# Editing an antibody against an Xre/MbcA/ParS-like antitoxin

The surface covered by this antibody was largely helical, with an exposed tryptophan and small hydrophobic side chains bordered by acidic residues and an arginine-bearing loop. It belonged to an antitoxin Xre/MbcA/ParS-like toxin-binding domain-containing protein from Rhodanobacteraceae. All structures and outcomes here were computed, not measured.

Target sequence: MRRNNSVFAAVAQNLTRIDEIRKAAVAEAFSVLEQHDPEVADILLTQFGDRKRAASWMCASQRCLDGRTAYQALADGDIDGLWDLIAGDSVRDGISPDRV

Starting antibody Fv: VH: EVQLVESGGGLVQPGGSLRLSCAASGFDLRYTFIHWVRQAPGKGLEWVARIMTSYGSTRYADSVKGRFTISADTSKNTAYLQMNSLRAEDTAVYYCSRLDIYIGFGLDVWGQGTLVTVSS VL: DIQMTQSPSSLSASVGDRVTITCRASQDIDSKLAWYQQKPGKAPKLLIYSATSLQSGVPSRFSGSRSGTDFTLTISSLQPEDFATYYCQQRFRTPWTFGQGTKVEIK

A model of the two together, with the target as the first chain:
């Protein structure tokens, strides 16, 4: 769109750019996970069946981790907290038993 | 057939030790959490411990911390509960149960249970 | 620790009755709740996971629901084989505590 001259066109354009930067960062973070802990990455890819969903889940604030993300738990050295999260139903929320 | 079979229960004196086994067949233990859940006679269910078998990550109920150790030997497809410093209140049927790490929807496979009696 | 309070502790009902069992969590646990059925001398059997999802092989007369921290197991038309004790379990945070159980007796 060449002729977006409204003040809200600029707002929309900036928010779109920020969202694209965030999506790239989320994907890059998951690549780091694949490099450093490939078994965890494989578990998540298998559970979600979709790389973007698995990558986004790692970045989500988790109430059972007191608002931390899975990456923040890993950074804190809290691997047992990560496994608590995976062992709970939070990863499998919305997964249908008919999804075979 | 997917199956868990507990063994190793019995009568033991207070302060004694016992090792329970949880043998898996029909699935690979490496891709599961194994949980121990106990039930005192006439009472409800109490969660005891869990292990993520391939990583060795463990959690324990406060009532058993420092006395019980959960472990797994994936080459034997078997999990264990080492129970030390046993007390009368540890008397229960002990169940092992699995949560599949990839597609688990809860504790969907349970063994038949093994009775542990702690008595003088 | 998260406390799970079941009610009632026991109930008597007739075949064909609608039975409702409630479980209340002491804090918000999302939908991380399971329901189990246990018959005397047997291991527990998973009925419902993630608060509302029916486990494979479980009859459709069983259903689960959530309202905030209140969770409900419903048996729409009680059958003779449903005589058992029912437990909820939260899976939000270790220790993964169970409710105290609800015994369902057939009149």
């Amino acid at each position: 769109m060449r002729r977006n001259n409204s003040v809200f066109a600029a707002v929309a354009q900036n928010l779109t750019r920020i969202d694209e930067i965030r999506k790239a960062a989320v994907a890059e973070a998951f690549s780091v996970l694949e490099q450093h802990d490939p078994e965890v990455a494989d578990i998540l890819l298998t559970q979600f069946g979709d790389r973007k969903r698995a990558a986004s889940w790692m970045c989500a604030s988790q109430r059972c981790l007191d608002g931390r993300t899975a990456y923040q738990a890993l950074a804190d050295g809290d691997i047992d907290g990560l496994w608590d999260l995976i062992a709970g139903d939070s990863v499998r929320d919305g997964i249908s038993p008919d999804r075979v | 057939e997917v199956q868990l079979v507990e063994s190793g229960g019995g009568l033991v004196q207070p302060g004694g030790s016992l090792r329970l086994s949880c043998a898996a067949s029909g699935f690979d233990l490496r891709y599961t959490f194994i949980h121990w859940v106990r039930q005192a006679p006439g009472k409800g269910l109490e969660w005891v411990a869990r292990i993520m078998t391939s990583y060795g990550s463990t959690r324990y109920a406060d009532s058993v911390k420092g006395r019980f150790t959960i472990s797994a030997d994936t080459s034997k497809n078997t999990a264990y509960l080492q129970m030390n410093s046993l007390r009368a209140e540890d008397t229960a049927v002990y169940y092992c149960s699995r949560l599949d790490i990839y597609i688990g929807f809860g504790l969907d496979v349970w063994g038949q249970g093994t009775l542990v009696t702690v008595s003088s | 620790d998260i406390q799970m309070t079941q009610s009632p502790s026991s109930l008597s009902a007739s075949v064909g009755d609608r039975v409702t069992i409630t479980c209340r969590a002491s804090q918000d646990i999302d939908s991380k709740l399971a329901w189990y059925q246990q018959k005397p001398g047997k291991a527990p059997k998973l009925l419902i996971y993630s608060a509302t999802s029916l486990q494979s092989g479980v009859p459709s007369r069983f259903s689960g629901s959530r309202s905030g921290t209140d969770f409900t197991l419903t048996i729409s038309s009680l059958q003779p084989e449903d005589f058992a004790t029912y437990y909820c379990q939260q899976r939000f945070r270790t220790p993964w505590t169970f409710g105290q159980g609800t015994k369902v007796e057939i009149k």

Antibody residues are marked HC (heavy chain) or LC (light chain), and unmarked residues belong to the target. Numbering is sequential along each chain.

Initially, HC Phe33 rested against target Trp83, Ile86 and Ala87. HC Arg50 and HC Arg59 formed salt bridges with Asp84, while LC Asp28 and LC Asp30 paired with Arg63. Each round modified the working design, meaning the best so far.

## Round 1: HC S57R, Y102R, I103Q; LC R91Y

After these four edits, the modelled interface was more stable, and all were carried forward.

HC Arg57 exchanged serine's hydrogen bond to Asp80 for a salt bridge with Glu39, suiting the acidic border. LC Tyr91 gave up arginine's bonds to Ala87 and Asp89 to lie against Gly88 and Val91. HC Arg102 kept Thr46 but lost Ile43, and HC Gln103 lost a faint contact with Arg92. The antibody shifted, bringing HC Tyr31 and HC Met52 onto Ile43, and no single edit could be credited.

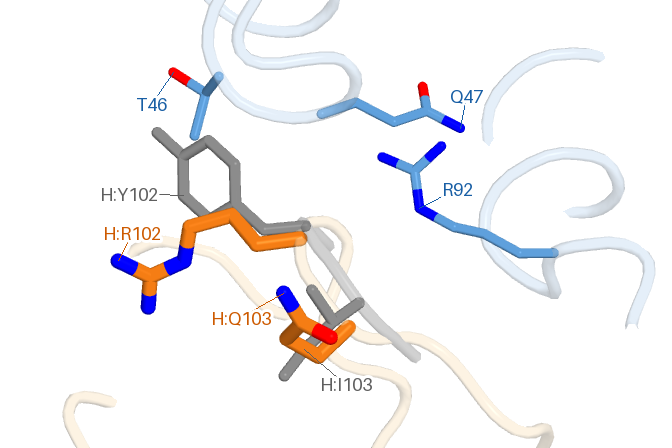
HC Y102R and I103Q near target Thr46, Gln47 and Arg92 (blue), with old side chains (gray) overlaid on the new pose and new ones in orange. In every panel, a dashed line is a polar contact in that particular model; only those that persist from model to model count as bonds in the text.

## Round 2: HC L29F; LC S31N

Consider HC L29F with LC S31N: the pair helped predicted binding and joined the working design.

HC position 29 made no lasting target contact with either side chain, and LC Asn31 only grazed Asp93, where serine had had no steady partner. Elsewhere, HC Arg50 gained packing against Ala87. These small changes did not clearly explain the gain.

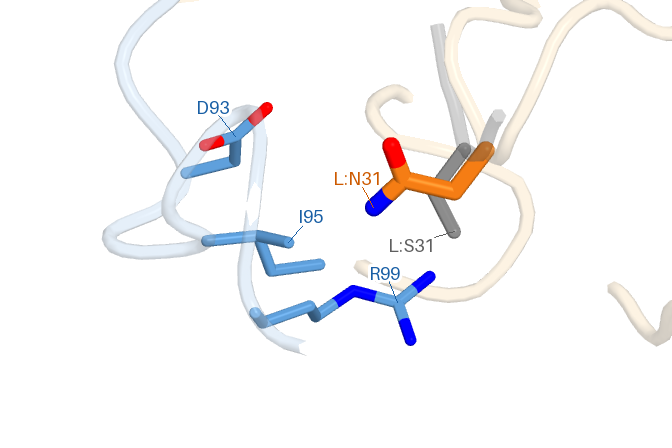
LC S31N beside target Asp93, Ile95 and Arg99.

## Round 3: HC R59H, D100Y

These edits raised a flag for a large predicted affinity loss and were dropped.

HC Arg59 had lain against Asp80 and formed a salt bridge with Asp84. Histidine, shorter and mostly neutral, merely brushed Asp80. HC Tyr100 lost aspartate's slight contact with Ser90. The missing salt bridge was a plausible cause, though it was not isolated.

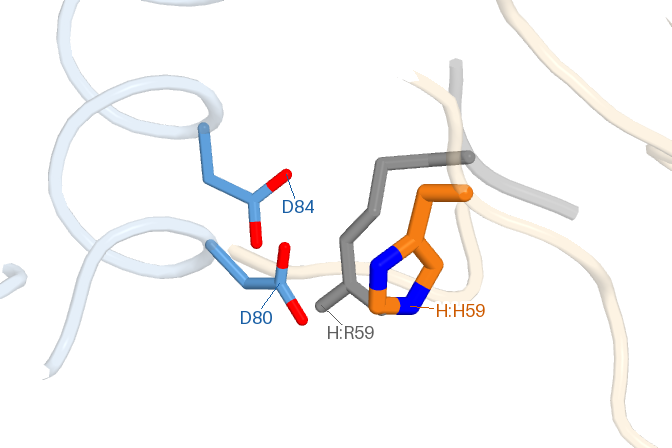
HC R59H beside target Asp80 and Asp84.

## Round 4: HC Y55R, G106E

Following these edits, the complex was predicted to be far less stable, and neither was kept.

HC Tyr55 had covered Glu39, Asp42 and Ile43 while hydrogen-bonding to Asp42, and HC Gly106 had skimmed Val91. The variant could not be placed reliably, so its contacts were unknown. Arginine may have replaced the ring poorly despite the nearby acids, or glutamate may have crowded its loop.

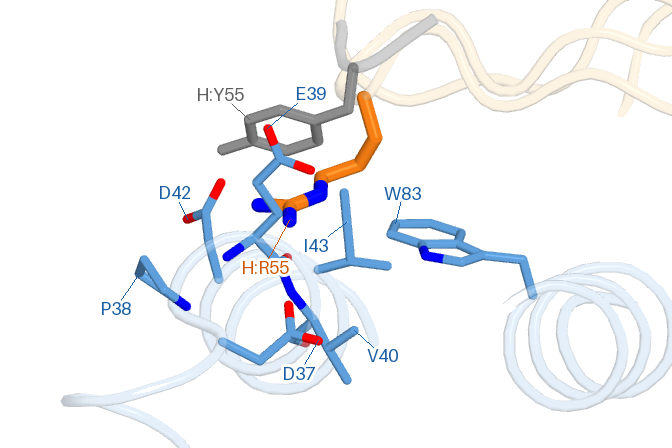
HC Y55R laid onto the earlier pose, near target Glu39, Asp42, Ile43 and Trp83.

## Round 5: HC D100L, F105Y

With the antibody modified through these edits, its predicted affinity fell, and the working design stood.

HC position 100 traded a glancing contact with Ser90 for one with Ala87, and HC position 105 lost its light touch on Val91. The pose moved, with HC Arg102 reaching Gln47 and HC Arg50 leaving Ala87. Since neither edited residue gripped the target, altered loop shape was a possible cause.

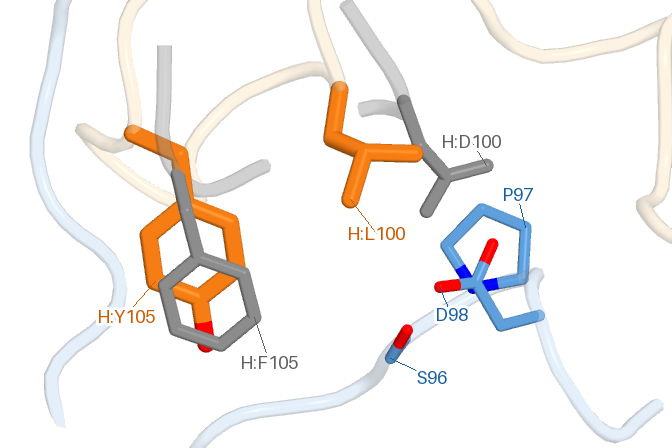
HC F105Y and D100L near target Ser96, Pro97 and Asp98, with the old antibody laid onto the new pose.

## Round 6: HC F33Y, L99W, F105L; LC F92L

What this set did to predicted binding was weaken it greatly, so it was discarded.

HC Leu99 had fitted against Ala87, Ser90 and Val91, whereas tryptophan only skirted residues 87–89 of the target, perhaps being too bulky. HC Tyr33 lost Ile86, LC Leu92 lost Arg63, and HC Leu105 lost a marginal contact with Val91. Packing thinned in several places at once.

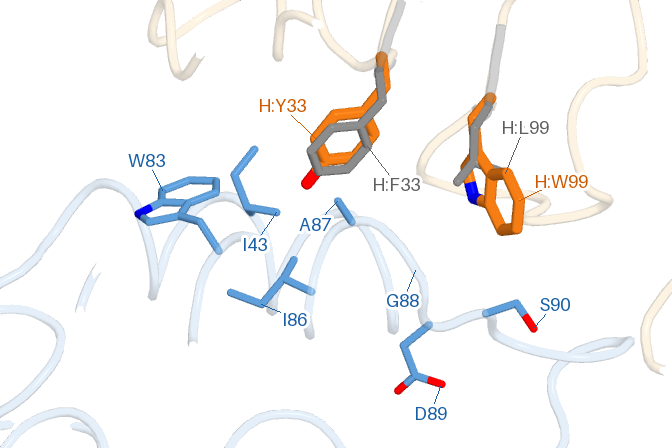
HC F33Y and L99W near target Trp83, Ile86, Ala87 and Ser90.

## Round 7: HC Y31A, F33Y; LC D30K, K32F

The interface after these edits was predicted to be much less stable, and they were set aside.

No dependable pose emerged. Previously, HC Tyr31 had covered Ile43 and Thr46, and HC Phe33 had covered Ile86 and Ala87. LC Asp30 had paired with Arg63, and LC Lys32 with Asp89 and Asp93. Removing a ring and those charge pairs, while putting lysine near Arg63, probably contributed.

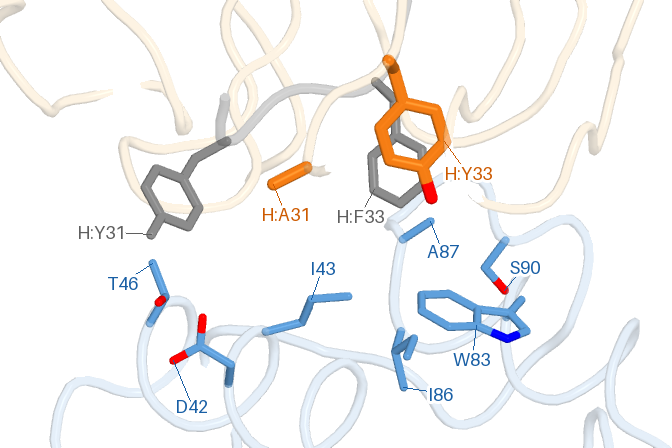
HC F33Y and Y31A with target Ile43, Thr46, Ile86 and Ala87.

## Round 8: HC M52L, R59K, G104D; LC S50T

Take these four edits together: they hurt predicted binding badly and were not retained.

HC Leu52 preserved methionine's contacts with Ile43 and Trp83. HC Lys59 kept the Asp84 salt bridge without arginine's packing, and LC Thr50 lost serine's hydrogen bond to Asp93. HC Asp104 paired with Arg99 in a shifted pose. That new bridge did not compensate, possibly because the loop needed glycine beside Ser90, Val91 and Arg92.

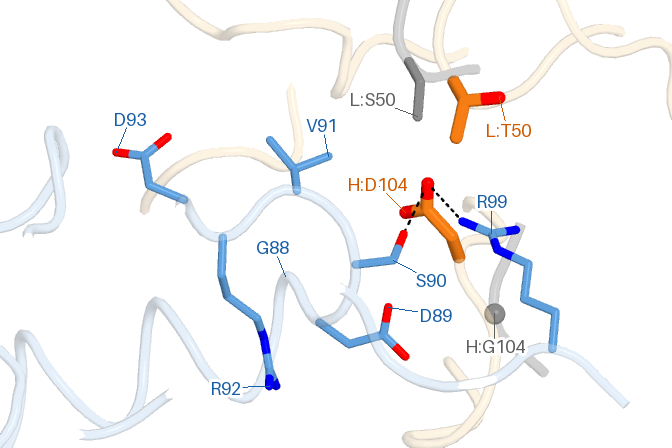
HC G104D and LC S50T near target Val91, Arg92, Asp93 and Arg99.

## Round 9: HC F33N; LC S50Y

The flag on this pair was a steep loss of computed affinity, leaving the working design unchanged.

HC Asn33 replaced ring packing against Ile86 and Ala87 with a hydrogen bond to the Ala87 backbone. LC Tyr50 left Asp93 for the Asp89 backbone and leaned on Arg92. Nearby contacts rearranged, and HC Arg57 lost Glu39. New polar bonds may have been poor substitutes for buried hydrophobic surface.

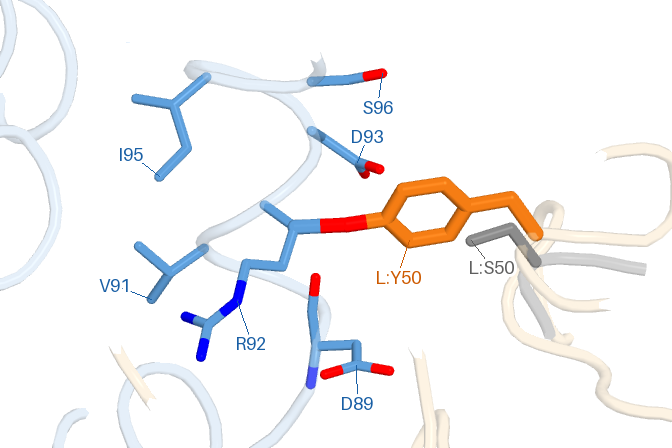
LC S50Y near target Asp89, Arg92 and Asp93.

## Round 10: HC M52V, R57W

Following this pair, the modelled complex was much less stable, and both were rejected.

HC Val52 still touched Trp83 but lacked methionine's reach to Ile43. HC Trp57 added contacts with Val40 and Ile79 while surrendering the Glu39 salt bridge, and HC Arg50 lost Ala87. Shortening one side chain and enlarging its neighbour may have spoiled the fit.

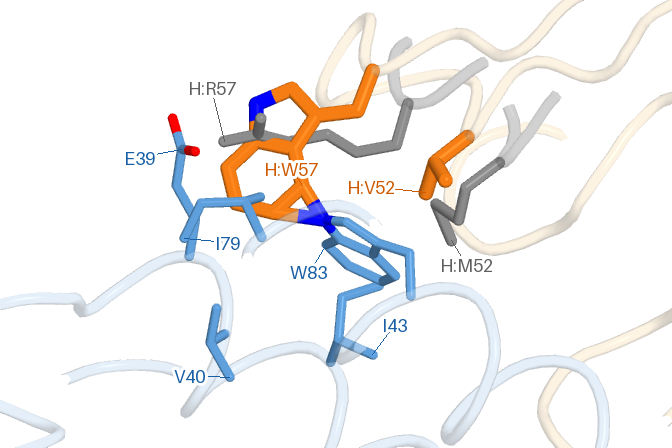
HC R57W and M52V among target Glu39, Val40, Ile43, Ile79 and Trp83.

## Round 11: HC R50Y, D100H

Through these edits the antibody's expected affinity fell, so neither went forward.

HC Tyr50 stayed against Ala87 but replaced the Asp84 salt bridge with a hydrogen bond, plausibly a poorer match for the negative charge. HC His100 no longer brushed Ser90. Elsewhere, HC Met52 lost Trp83, HC Tyr55 lost Ile43 and HC Arg57 lost Glu39.

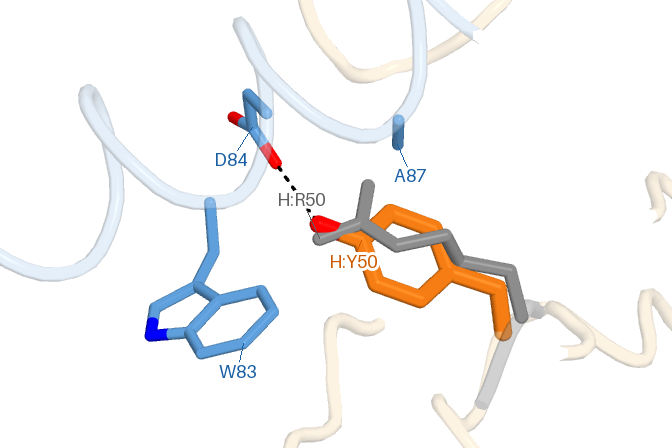
HC R50Y beside target Trp83, Asp84 and Ala87.

## Round 12: HC Y31F, R57W, I101W, G104P

The effect of these edits was to weaken predicted binding sharply, and they were abandoned.

The variant's placement was too uncertain to reveal contacts. HC Tyr31 and HC Ile101 had shared Ile43 and Thr46, and HC Arg57 had paired with Glu39. Two tryptophans could have crowded this surface, while proline could have restricted the backbone at HC position 104.

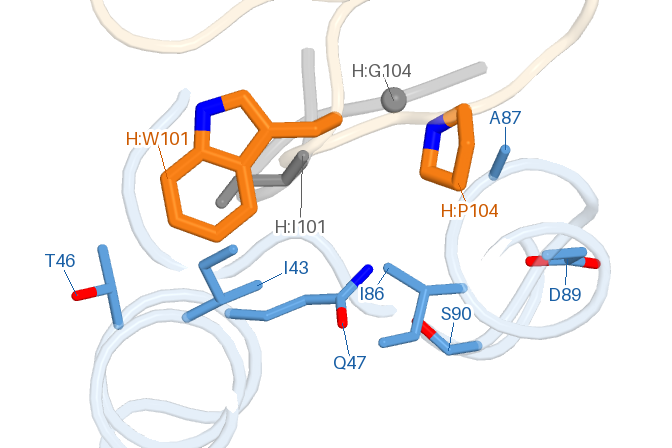
HC I101W and G104P with target Ile43, Thr46, Gln47 and Ser90.

## Round 13: HC F33W, F105K

After these edits, the computed interface was more stable, and both entered the working design.

HC Trp33 retained Ile86 and Ala87, added Trp83 and hydrogen-bonded to Ser90. Its indole combined broad packing with a polar bond, as neither tyrosine nor asparagine had been seen to do. HC Lys105, like phenylalanine, only grazed Val91. The backbones of HC Ile101 and HC Arg102 gained bonds to Arg92, although HC Met52 lost Trp83. The contacts pointed toward tryptophan, but the edits were not tested separately.

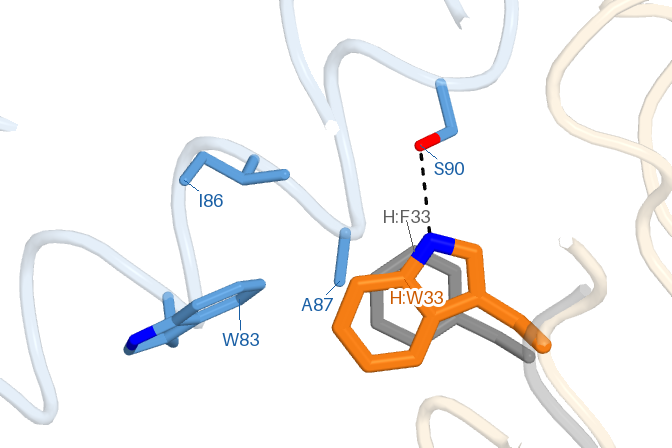
HC F33W beside target Trp83, Ile86, Ala87 and Ser90.

## Round 14: LC Y49R, S50K

Consider LC Y49R and S50K: they left predicted binding about the same and were not adopted.

LC Arg49 kept Val91, lost Gly94 and took over hydrogen bonding to the Arg92 backbone from LC Ser50. LC Lys50 rested against Asp93. The exchanges apparently balanced out.

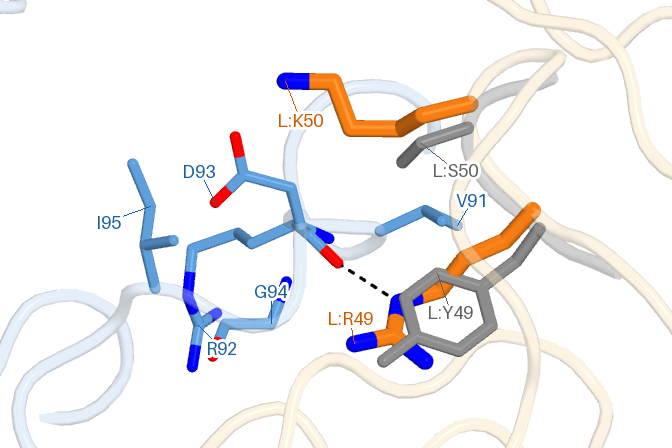
LC Y49R and S50K near target Val91, Arg92, Asp93 and Gly94.

## Round 15: HC R57I; LC F92L

This pair was flagged as roughly neutral for predicted affinity, and the working design remained.

HC Ile57 held Trp83 without the Glu39 salt bridge, and LC Leu92 held Cys64 without Arg63. LC Arg93 gained a bond to the Arg63 backbone, while LC Trp96 left Ala87. The Glu39 bridge thus looked dispensable here, and LC F92L seemed unlikely to explain round 6 alone.

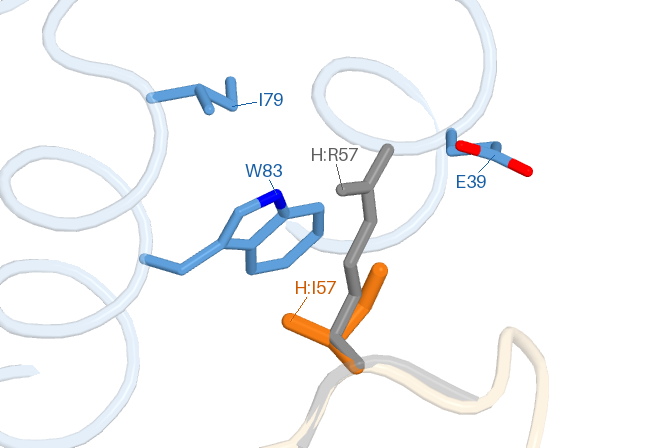
HC R57I near target Glu39, Ile79 and Trp83.

## What the predictions favored

The best design came from round 13 and was predicted to bind far better than the start. It carried HC L29F, F33W, S57R, Y102R, I103Q and F105K, plus LC S31N and R91Y.

Final sequence: VH: EVQLVESGGGLVQPGGSLRLSCAASGFDFRYTWIHWVRQAPGKGLEWVARIMTSYGRTRYADSVKGRFTISADTSKNTAYLQMNSLRAEDTAVYYCSRLDIRQGKGLDVWGQGTLVTVSS VL: DIQMTQSPSSLSASVGDRVTITCRASQDIDNKLAWYQQKPGKAPKLLIYSATSLQSGVPSRFSGSRSGTDFTLTISSLQPEDFATYYCQQYFRTPWTFGQGTKVEIK

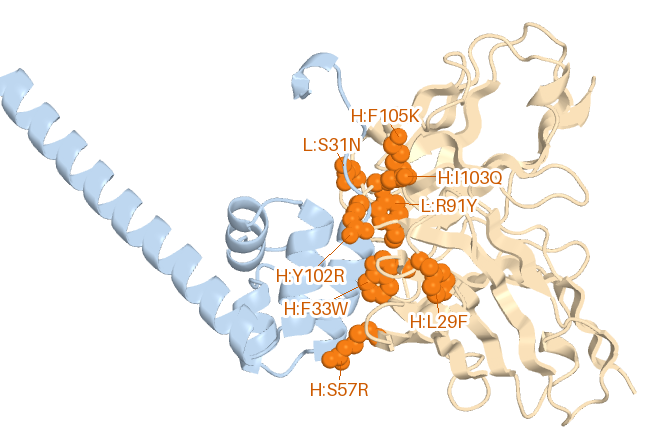
The final complex, with the target pale blue, the antibody pale orange and changed side chains as orange spheres.

The predictions favored a hydrophobic centre, with tryptophan at HC 33 over Trp83, Ile86 and Ala87. Around it, HC Tyr31, HC Met52, HC Tyr55 and HC Ile101 covered Ile43, while HC Leu99 and LC Tyr91 covered Val91.

At the border they favored complementary charges: arginines at HC 50 and 59 for Asp84, aspartates at LC 28 and 30 for Arg63, LC Lys32 for Asp89 and LC Arg93 for Asp66. HC 57 and LC 92 tolerated aliphatic replacements.

The changes to avoid, all inferred from combined edits, were disrupting the charge pairs with Asp84 or Arg63, removing rings at HC 31, 33 or 55, and placing tryptophan at HC 57, 99 or 101. Every variant replacing HC Asp100, HC Gly104 or HC Gly106 also fared worse, suggesting that residues with little target contact could still matter through loop shape.